Q: The target is a lipoyl-binding domain-containing protein from Dialister.

Target sequence: MKNWQKAGLAAAAALLMAMPAEAAEVSQNAVLSGKVTSVVEVNTPVKEGQVLATVDSLVGPVPAVRADTDGVVTKVLVVKGQQINKQDAVAVIETK

Starting nanobody: QVQLQESGGGLVQPGGSLRLSCAASGFTFDLSFMYWVRQAPEKGLEWVSTIDWDGDNTYYKDSVKGRFTVSRDNAKNTLYLQMNSLKPEDAAQYYCAKDGPDRSSSLQLLESRGQGTQVTVSS

This is the structural model for those sequences.
């Protein structure tokens, strides 16, 4: 039980640590409805909380989509002037 | 806590200029959209200008375009409004505001604003 259990435990721990953390593409969805006034460009590096898209409002442009995490914008699914609704996918980021 | 402090108001003659400042603390200023709004006596709150987080994009109410310039210094956590060619209709209490989590255009801006600074325009 001694060396086999220690080797088995170490191998299981090493296997878990060796499992690749896969870069994820994560959809960034609107939290407001409105007409898009700006949107981030593909290949833009972003930080958590950074605005990805804005919509028009009575006080001018307001943030409608923020990055949930650090990453790079890989896709942009809307254009300026497009009407979007709450929960619509607007951009995709690849996390690191 | 979010803190916004406006300054730079005063009395000017028509055609004069003023520069307003807004000192900000208690939030990530360089990730926030900032706004200038104003309120004249017996009038509702009026949007004046918007600036994005890095200052690359600015937006203005039509009646102030070409006369007012919004800017920011993210190193100093400070928002500015340069007001030129002031008119009597520009007289108001001026407030800065930040974007908010609810994204309500009027109510959230009121809750995240300073005490304001008075601009008076008279001959």
């Amino acid at each position: 039980m001694k060396n086999w259990q220690k080797a088995g435990l170490a191998a299981a721990a090493a296997l878990l640590m060796a499992m690749p953390a896969e870069a994820a593409e994560v959809s960034q969805n609107a939290v407001l409805s409105g007409k898009v006034t700006s949107v981030v460009e593909v290949n833009t590096p972003v930080k958590e909380g950074q605005v990805l898209a804005t919509v028009d409002s009575l006080v001018g442009p307001v943030p409608a989509v923020r990055a949930d995490t650090d990453g790079v914008v890989t896709k942009v699914l809307v254009v300026k002037g497009q009407q979007i609704n709450k929960q619509d996918a607007v951009a995709v980021i690849e996390t690191k | 806590q979010v803190q916004l402090q406006e300054s730079g108001g005063g009395l000017v003659q028509p055609g004069g200029s003023l520069r307003l400042s807004c000192a900000a603390s208690g939030f990530t200023f360089d990730l926030s959209f900032m706004y200038w709004v104003r309120q004249a006596p017996e009038k509702g709150l009026e949007w004046v200008s918007t600036i994005d987080w890095d200052g690359d994009n600015t937006y203005y109410k039509d009646s102030v375009k070409g006369r007012f310039t919004v800017s920011r210094d993210n190193a100093k956590n400070t928002l500015y409004l340069q007001m030129n060619s002031l008119k009597p209709e520009d007289a108001a209490q001026y407030y800065c505001a930040k974007d908010g989590p609810d994204r309500s255009s009027s109510l959230q801006l009121l809750e995240s604003r300073g005490q304001g600074t008075q601009v008076t325009v008279s001959s």

A: Every structure and binding outcome here comes from computation rather than experiment.

Q: The first candidate makes R103Y and S106L in the binder's CDR3. R103 hydrogen-bonds to the backbone of target P63, while S106 has no lasting contact. What happens?

A: Predicted binding is greatly improved, and this becomes the incumbent, the design that further substitutions build on. Y103 lies against target L32, V59 and V62, and L106 meets target L58. Binder F33 and Y35 gain target V62, though F33 loses target V51 and binder L109 loses target V59. Covering these hydrophobic side chains probably outweighs the lost hydrogen bond, but neither substitution can be credited alone.

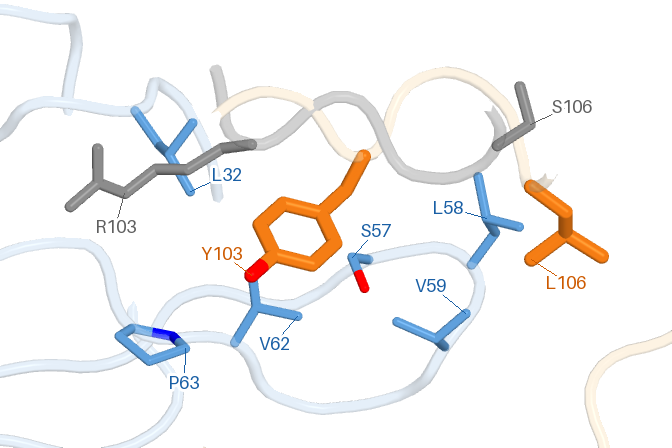
R103Y and S106L beside target L32, S57, L58, V59, V62 and P63, with the old binder overlaid on the new pose, old side chains gray, new ones orange and target residues blue. Throughout, dashed lines are the polar contacts of just the one model drawn; the text goes by what most predictions agree on, which may be fewer bonds.

Q: What about L31E with Y59V? In CDR1, L31 touches target G49 and makes a backbone hydrogen bond to target R66. In CDR2, Y59 rests on target P61.

A: The pair ranks far lower and is dropped. E31 keeps the hydrogen bond but loses G49, V59 on the binder still reaches P61, and binder L109 regains target V59. Reduced nonpolar coverage may be responsible, at either position or both.

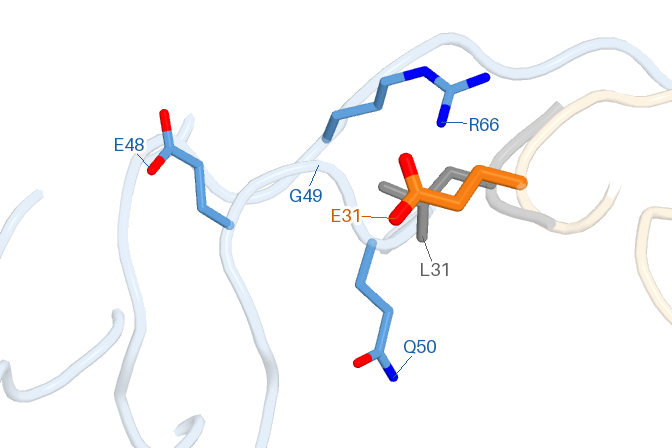
L31E beside target E48, G49, Q50 and R66.

Q: And L31I alone, changing that same leucine beside target G49 and R66?

A: It is expected to hurt badly, so leucine stays. Isoleucine retains both contacts, which leaves the drop unexplained.

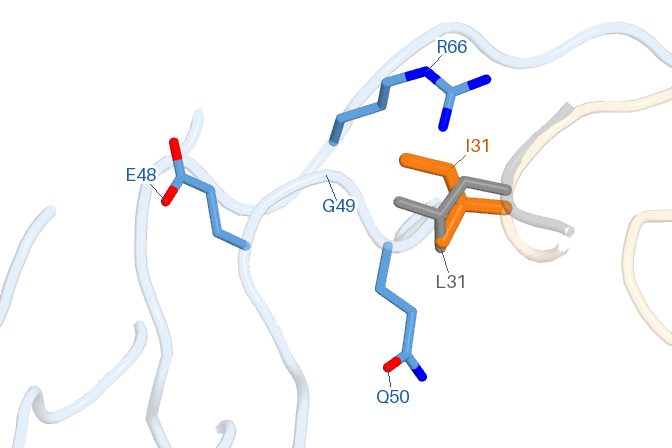
L31I beside target E48, G49, Q50 and R66.

Q: How do F33A and Y103R fare together? F33, in CDR1, sits against target T54, P61, V62 and P63, while Y103 covers target L32, V59 and V62.

A: This candidate is far less likely to bind, by the model, and the incumbent stands. No reliable binding arrangement emerges. Removing both rings plausibly strips away much of the hydrophobic interface, though their effects cannot be separated here.

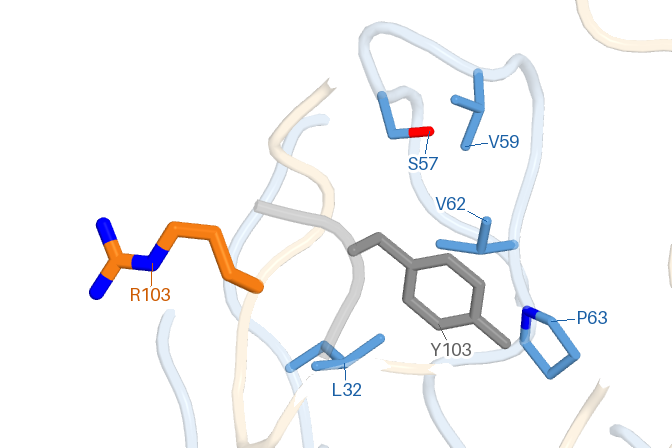
Y103R beside target L32, S57, V59, V62 and P63.

Q: D54, in CDR2, has no consistent partner on the target. What does D54Q do?

A: Predicted binding is essentially unchanged, and aspartate is kept. Glutamine finds no partner either, suggesting that this charge matters little.

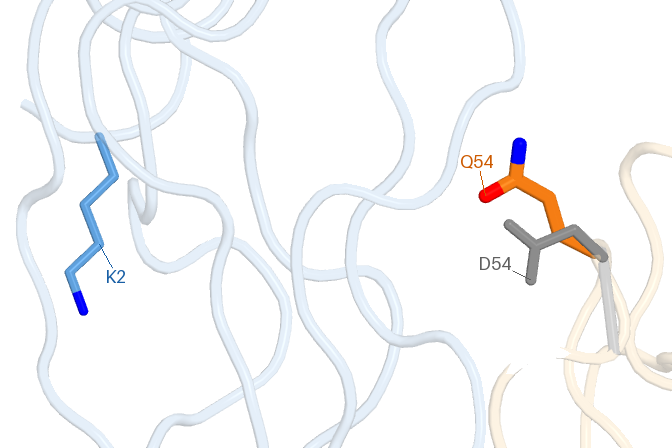
D54Q shown with target K2.

Q: S105, in CDR3, only grazes target L58. What about S105V?

A: It ranks far lower and is set aside. Valine reaches target V59, binder F33 gains target V51, and binder W47 gains target G60 and a hydrogen bond to target V59's backbone. However, binder L31, F33 and Y103 lose target G49, V62 and L32, respectively. The added bulk seems to reseat the binder at the expense of more useful contacts.

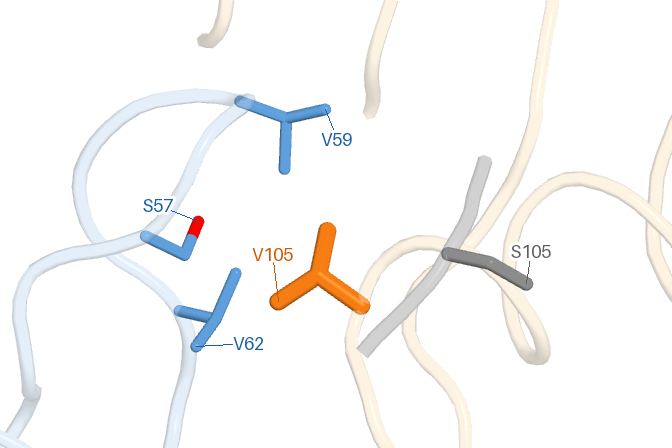
S105V beside target S57, V59 and V62, with the old binder overlaid on the new pose.

Q: What follows from Y59I, where the binder's tyrosine leans on target P61?

A: The candidate ranks about level, so tyrosine remains. Isoleucine touches target G60 and P61, while binder W53 loses target V51. A sizeable aliphatic side chain can apparently stand in for the ring.

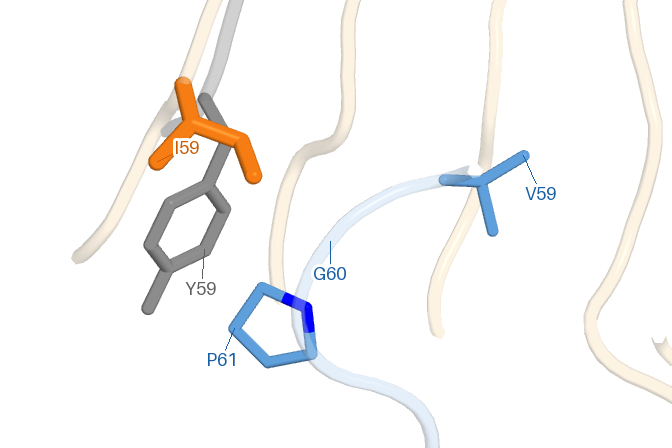
Y59I beside target V59, G60 and P61.

Q: S104, in CDR3, makes glancing contact with target L58. How does S104I compare?

A: Predicted binding is sharply reduced, and serine stays. Isoleucine meets target L32, but binder Y103 loses target L32 and V62, and binder F33 trades target V62 for V51. Binder W47 gains the same contacts as with S105V. The isoleucine may be crowding Y103 out of its site.

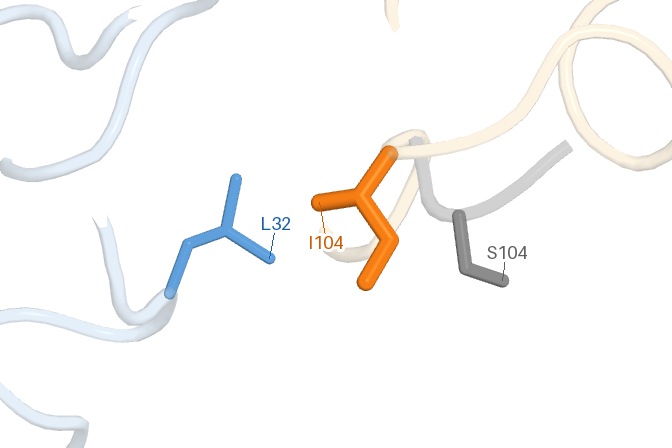
S104I beside target L32, with the old binder overlaid on the new pose.

Q: In CDR2, W53 lies against target V51. What is the effect of W53D?

A: It ranks higher and becomes the incumbent. Aspartate only brushes V51, and no new contact accounts for the gain. Perhaps this position is exposed enough to suit a small, charged side chain better than a bulky ring.

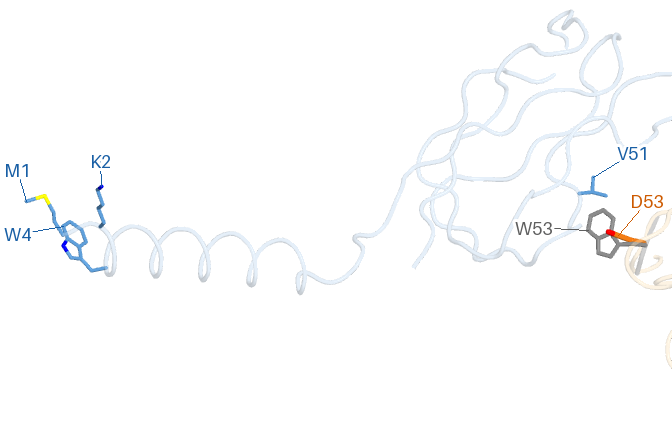
W53D shown with target M1, K2, W4 and V51.

Q: What about F33V, replacing the binder's ring against target T54, P61, V62 and P63?

A: That makes a far poorer predicted binder, which is not kept. The model cannot place it on the target with confidence. Valine is probably too short to span this patch.

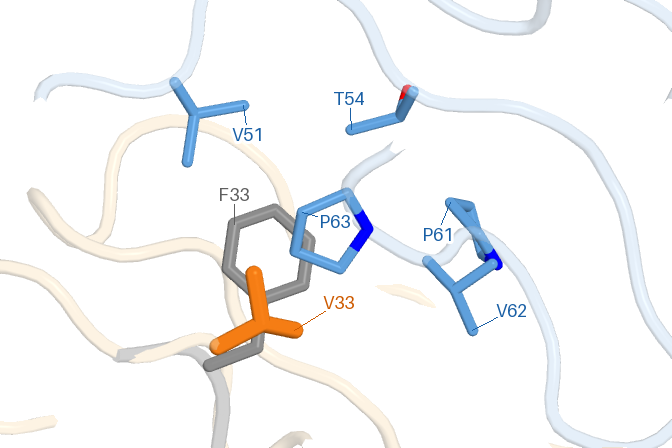
F33V beside target V51, T54, P61, V62 and P63.

Q: Binder L106 contacts target L58. How does L106I do?

A: It ranks far below the incumbent, so leucine is retained. The binder shifts, isoleucine meets target V59 instead, and binder Y103 loses target V59 and V62. Branching next to the backbone may disturb how CDR3 sits.

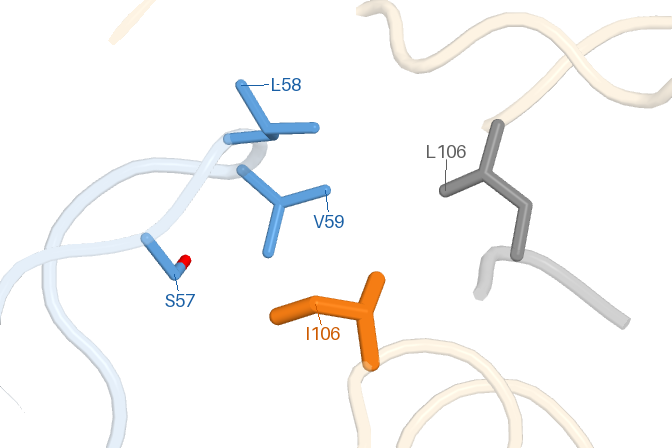
L106I beside target S57, L58 and V59, with the old binder overlaid on the new pose.

Q: And Y59A, at the binder tyrosine that covers target P61?

A: This is expected to hurt considerably and is dropped. Alanine scarcely reaches P61. Since isoleucine is tolerated, the need seems to be for enough nonpolar bulk to cover the proline.

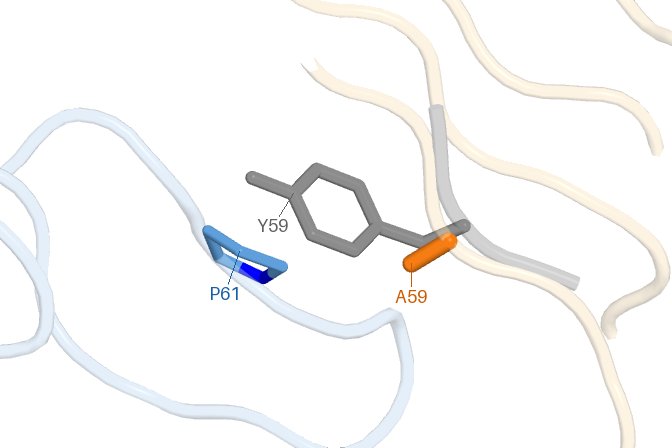
Y59A beside target P61.

Q: F33Y adds a hydroxyl to the binder's ring at target T54, P61, V62 and P63. What results?

A: Predicted binding is reduced, and phenylalanine stays. Tyrosine loses P61 while keeping the rest. Accommodating the polar hydroxyl may tilt the ring away from that proline.

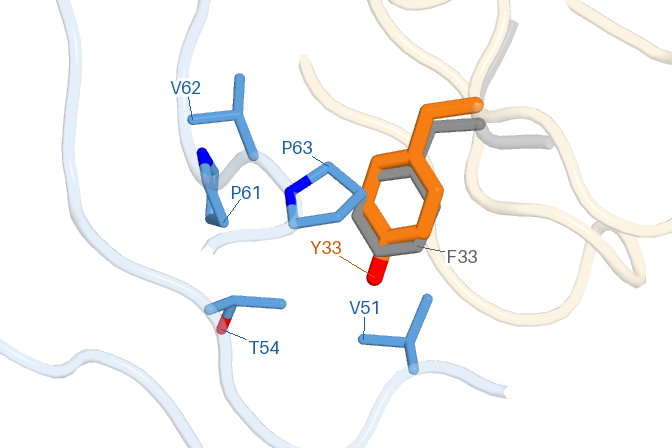
F33Y beside target V51, T54, P61, V62 and P63.

Q: What does L31E do by itself, given the leucine's contact with target G49 and backbone bond to target R66?

A: It ranks lower and is not carried forward. The backbone bond survives, but the G49 contact goes and no salt bridge to R66 appears. Taken with L31I, this suggests that both leucine's shape and its nonpolar character matter.

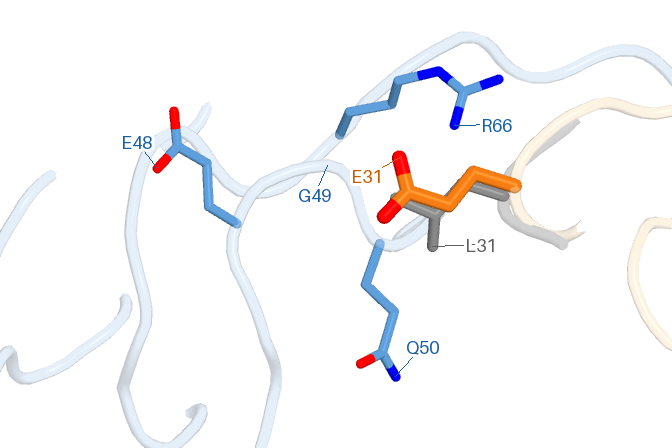
L31E beside target E48, G49, Q50 and R66.

Q: How about L106W, at the binder leucine next to target L58?

A: By the model, this candidate is much less likely to bind, so the incumbent holds. Like isoleucine, tryptophan contacts target V59 in place of L58. Hydrophobicity alone appears insufficient without leucine's fit.

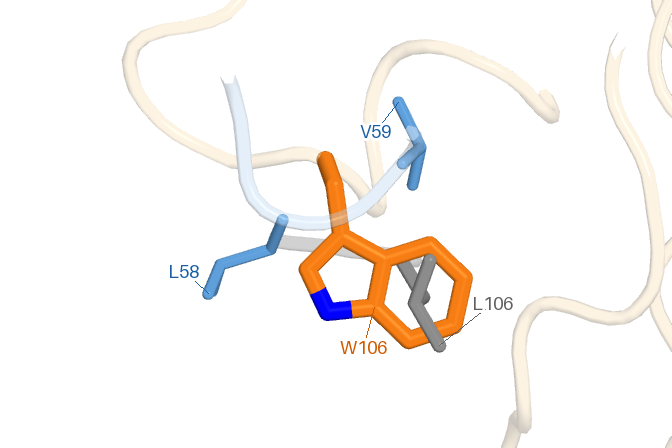
L106W beside target L58 and V59.

Q: Y35, in CDR1, touches target V59 and V62. What happens with Y35I?

A: The result is a better predicted binder and the new incumbent. Isoleucine keeps V59 and gives up V62, while binder Y103 adds target S57. The smaller side chain may leave Y103 more room to settle.

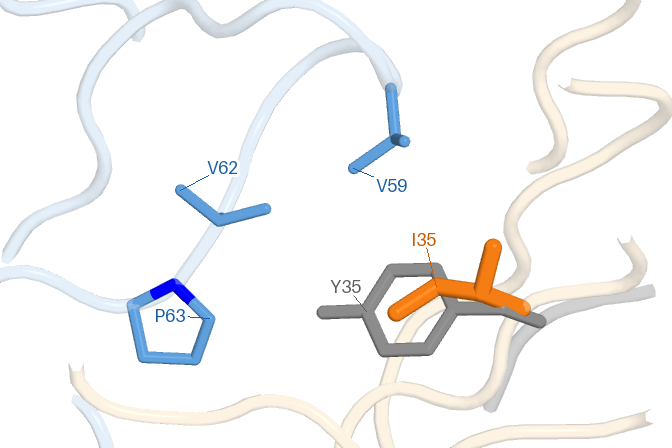
Y35I beside target V59, V62 and P63.

Q: And F33M, where the binder's phenylalanine spans target T54, P61, V62 and P63?

A: It ranks far lower and is discarded. Methionine keeps P61, V62 and P63 but loses T54. A flexible chain probably cannot reproduce the ring's broad, flat face.

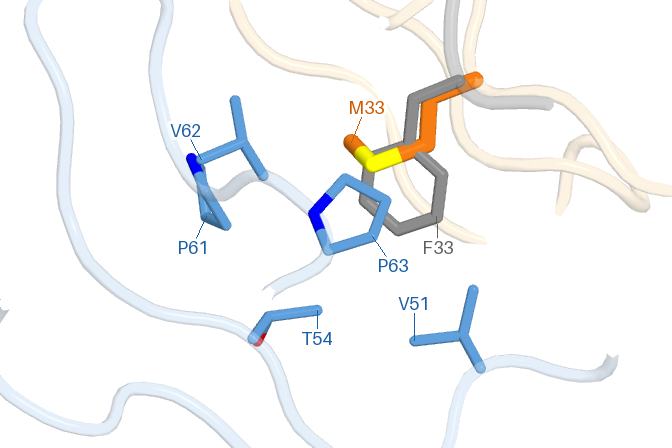
F33M beside target V51, T54, P61, V62 and P63.

Q: Which candidate ranks highest overall?

A: The one carrying Y35I, W53D, R103Y and S106L. It ranks far above the start, and its interface is confidently predicted.

Its sequence: QVQLQESGGGLVQPGGSLRLSCAASGFTFDLSFMIWVRQAPEKGLEWVSTIDDDGDNTYYKDSVKGRFTVSRDNAKNTLYLQMNSLKPEDAAQYYCAKDGPDYSSLLQLLESRGQGTQVTVSS

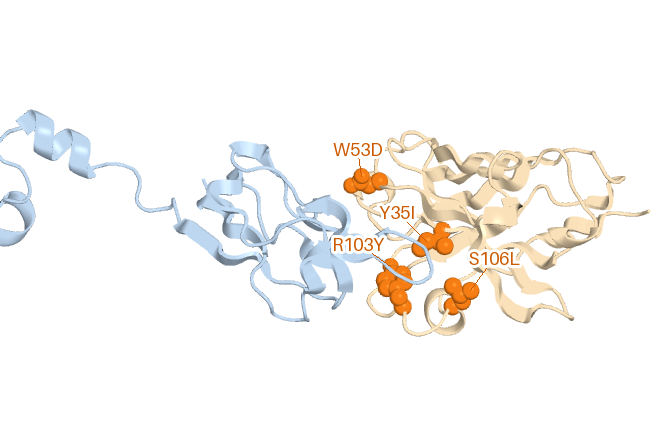
The whole final complex, with the target pale blue, the binder pale orange and the side chains changed by Y35I, W53D, R103Y and S106L as orange spheres.

Q: What does this target want from a binder?

A: The predictions favor closely fitted hydrophobic side chains around the target stretch from S57 to P63. On the binder, that means phenylalanine at 33 over target T54 and P61 to P63, tyrosine at 103 against target L32, S57, V59 and V62, and leucine at 106 on target L58. They also favor leucine at 31 beside target G49, isoleucine at 35 on target V59, and tyrosine or isoleucine at 59 over target P61.

Polar contacts, which no candidate varies directly, complete the modelled site: binder W47 and T50 hydrogen-bond to the backbone of target V59, and binder D99 forms a salt bridge with target R66.

Elsewhere on the binder, the predictions prefer aspartate to tryptophan at 53. They disfavor branched hydrophobic residues in place of the serines at 104 and 105, alanine at 59, and even conservative substitutions for L31, F33 or L106.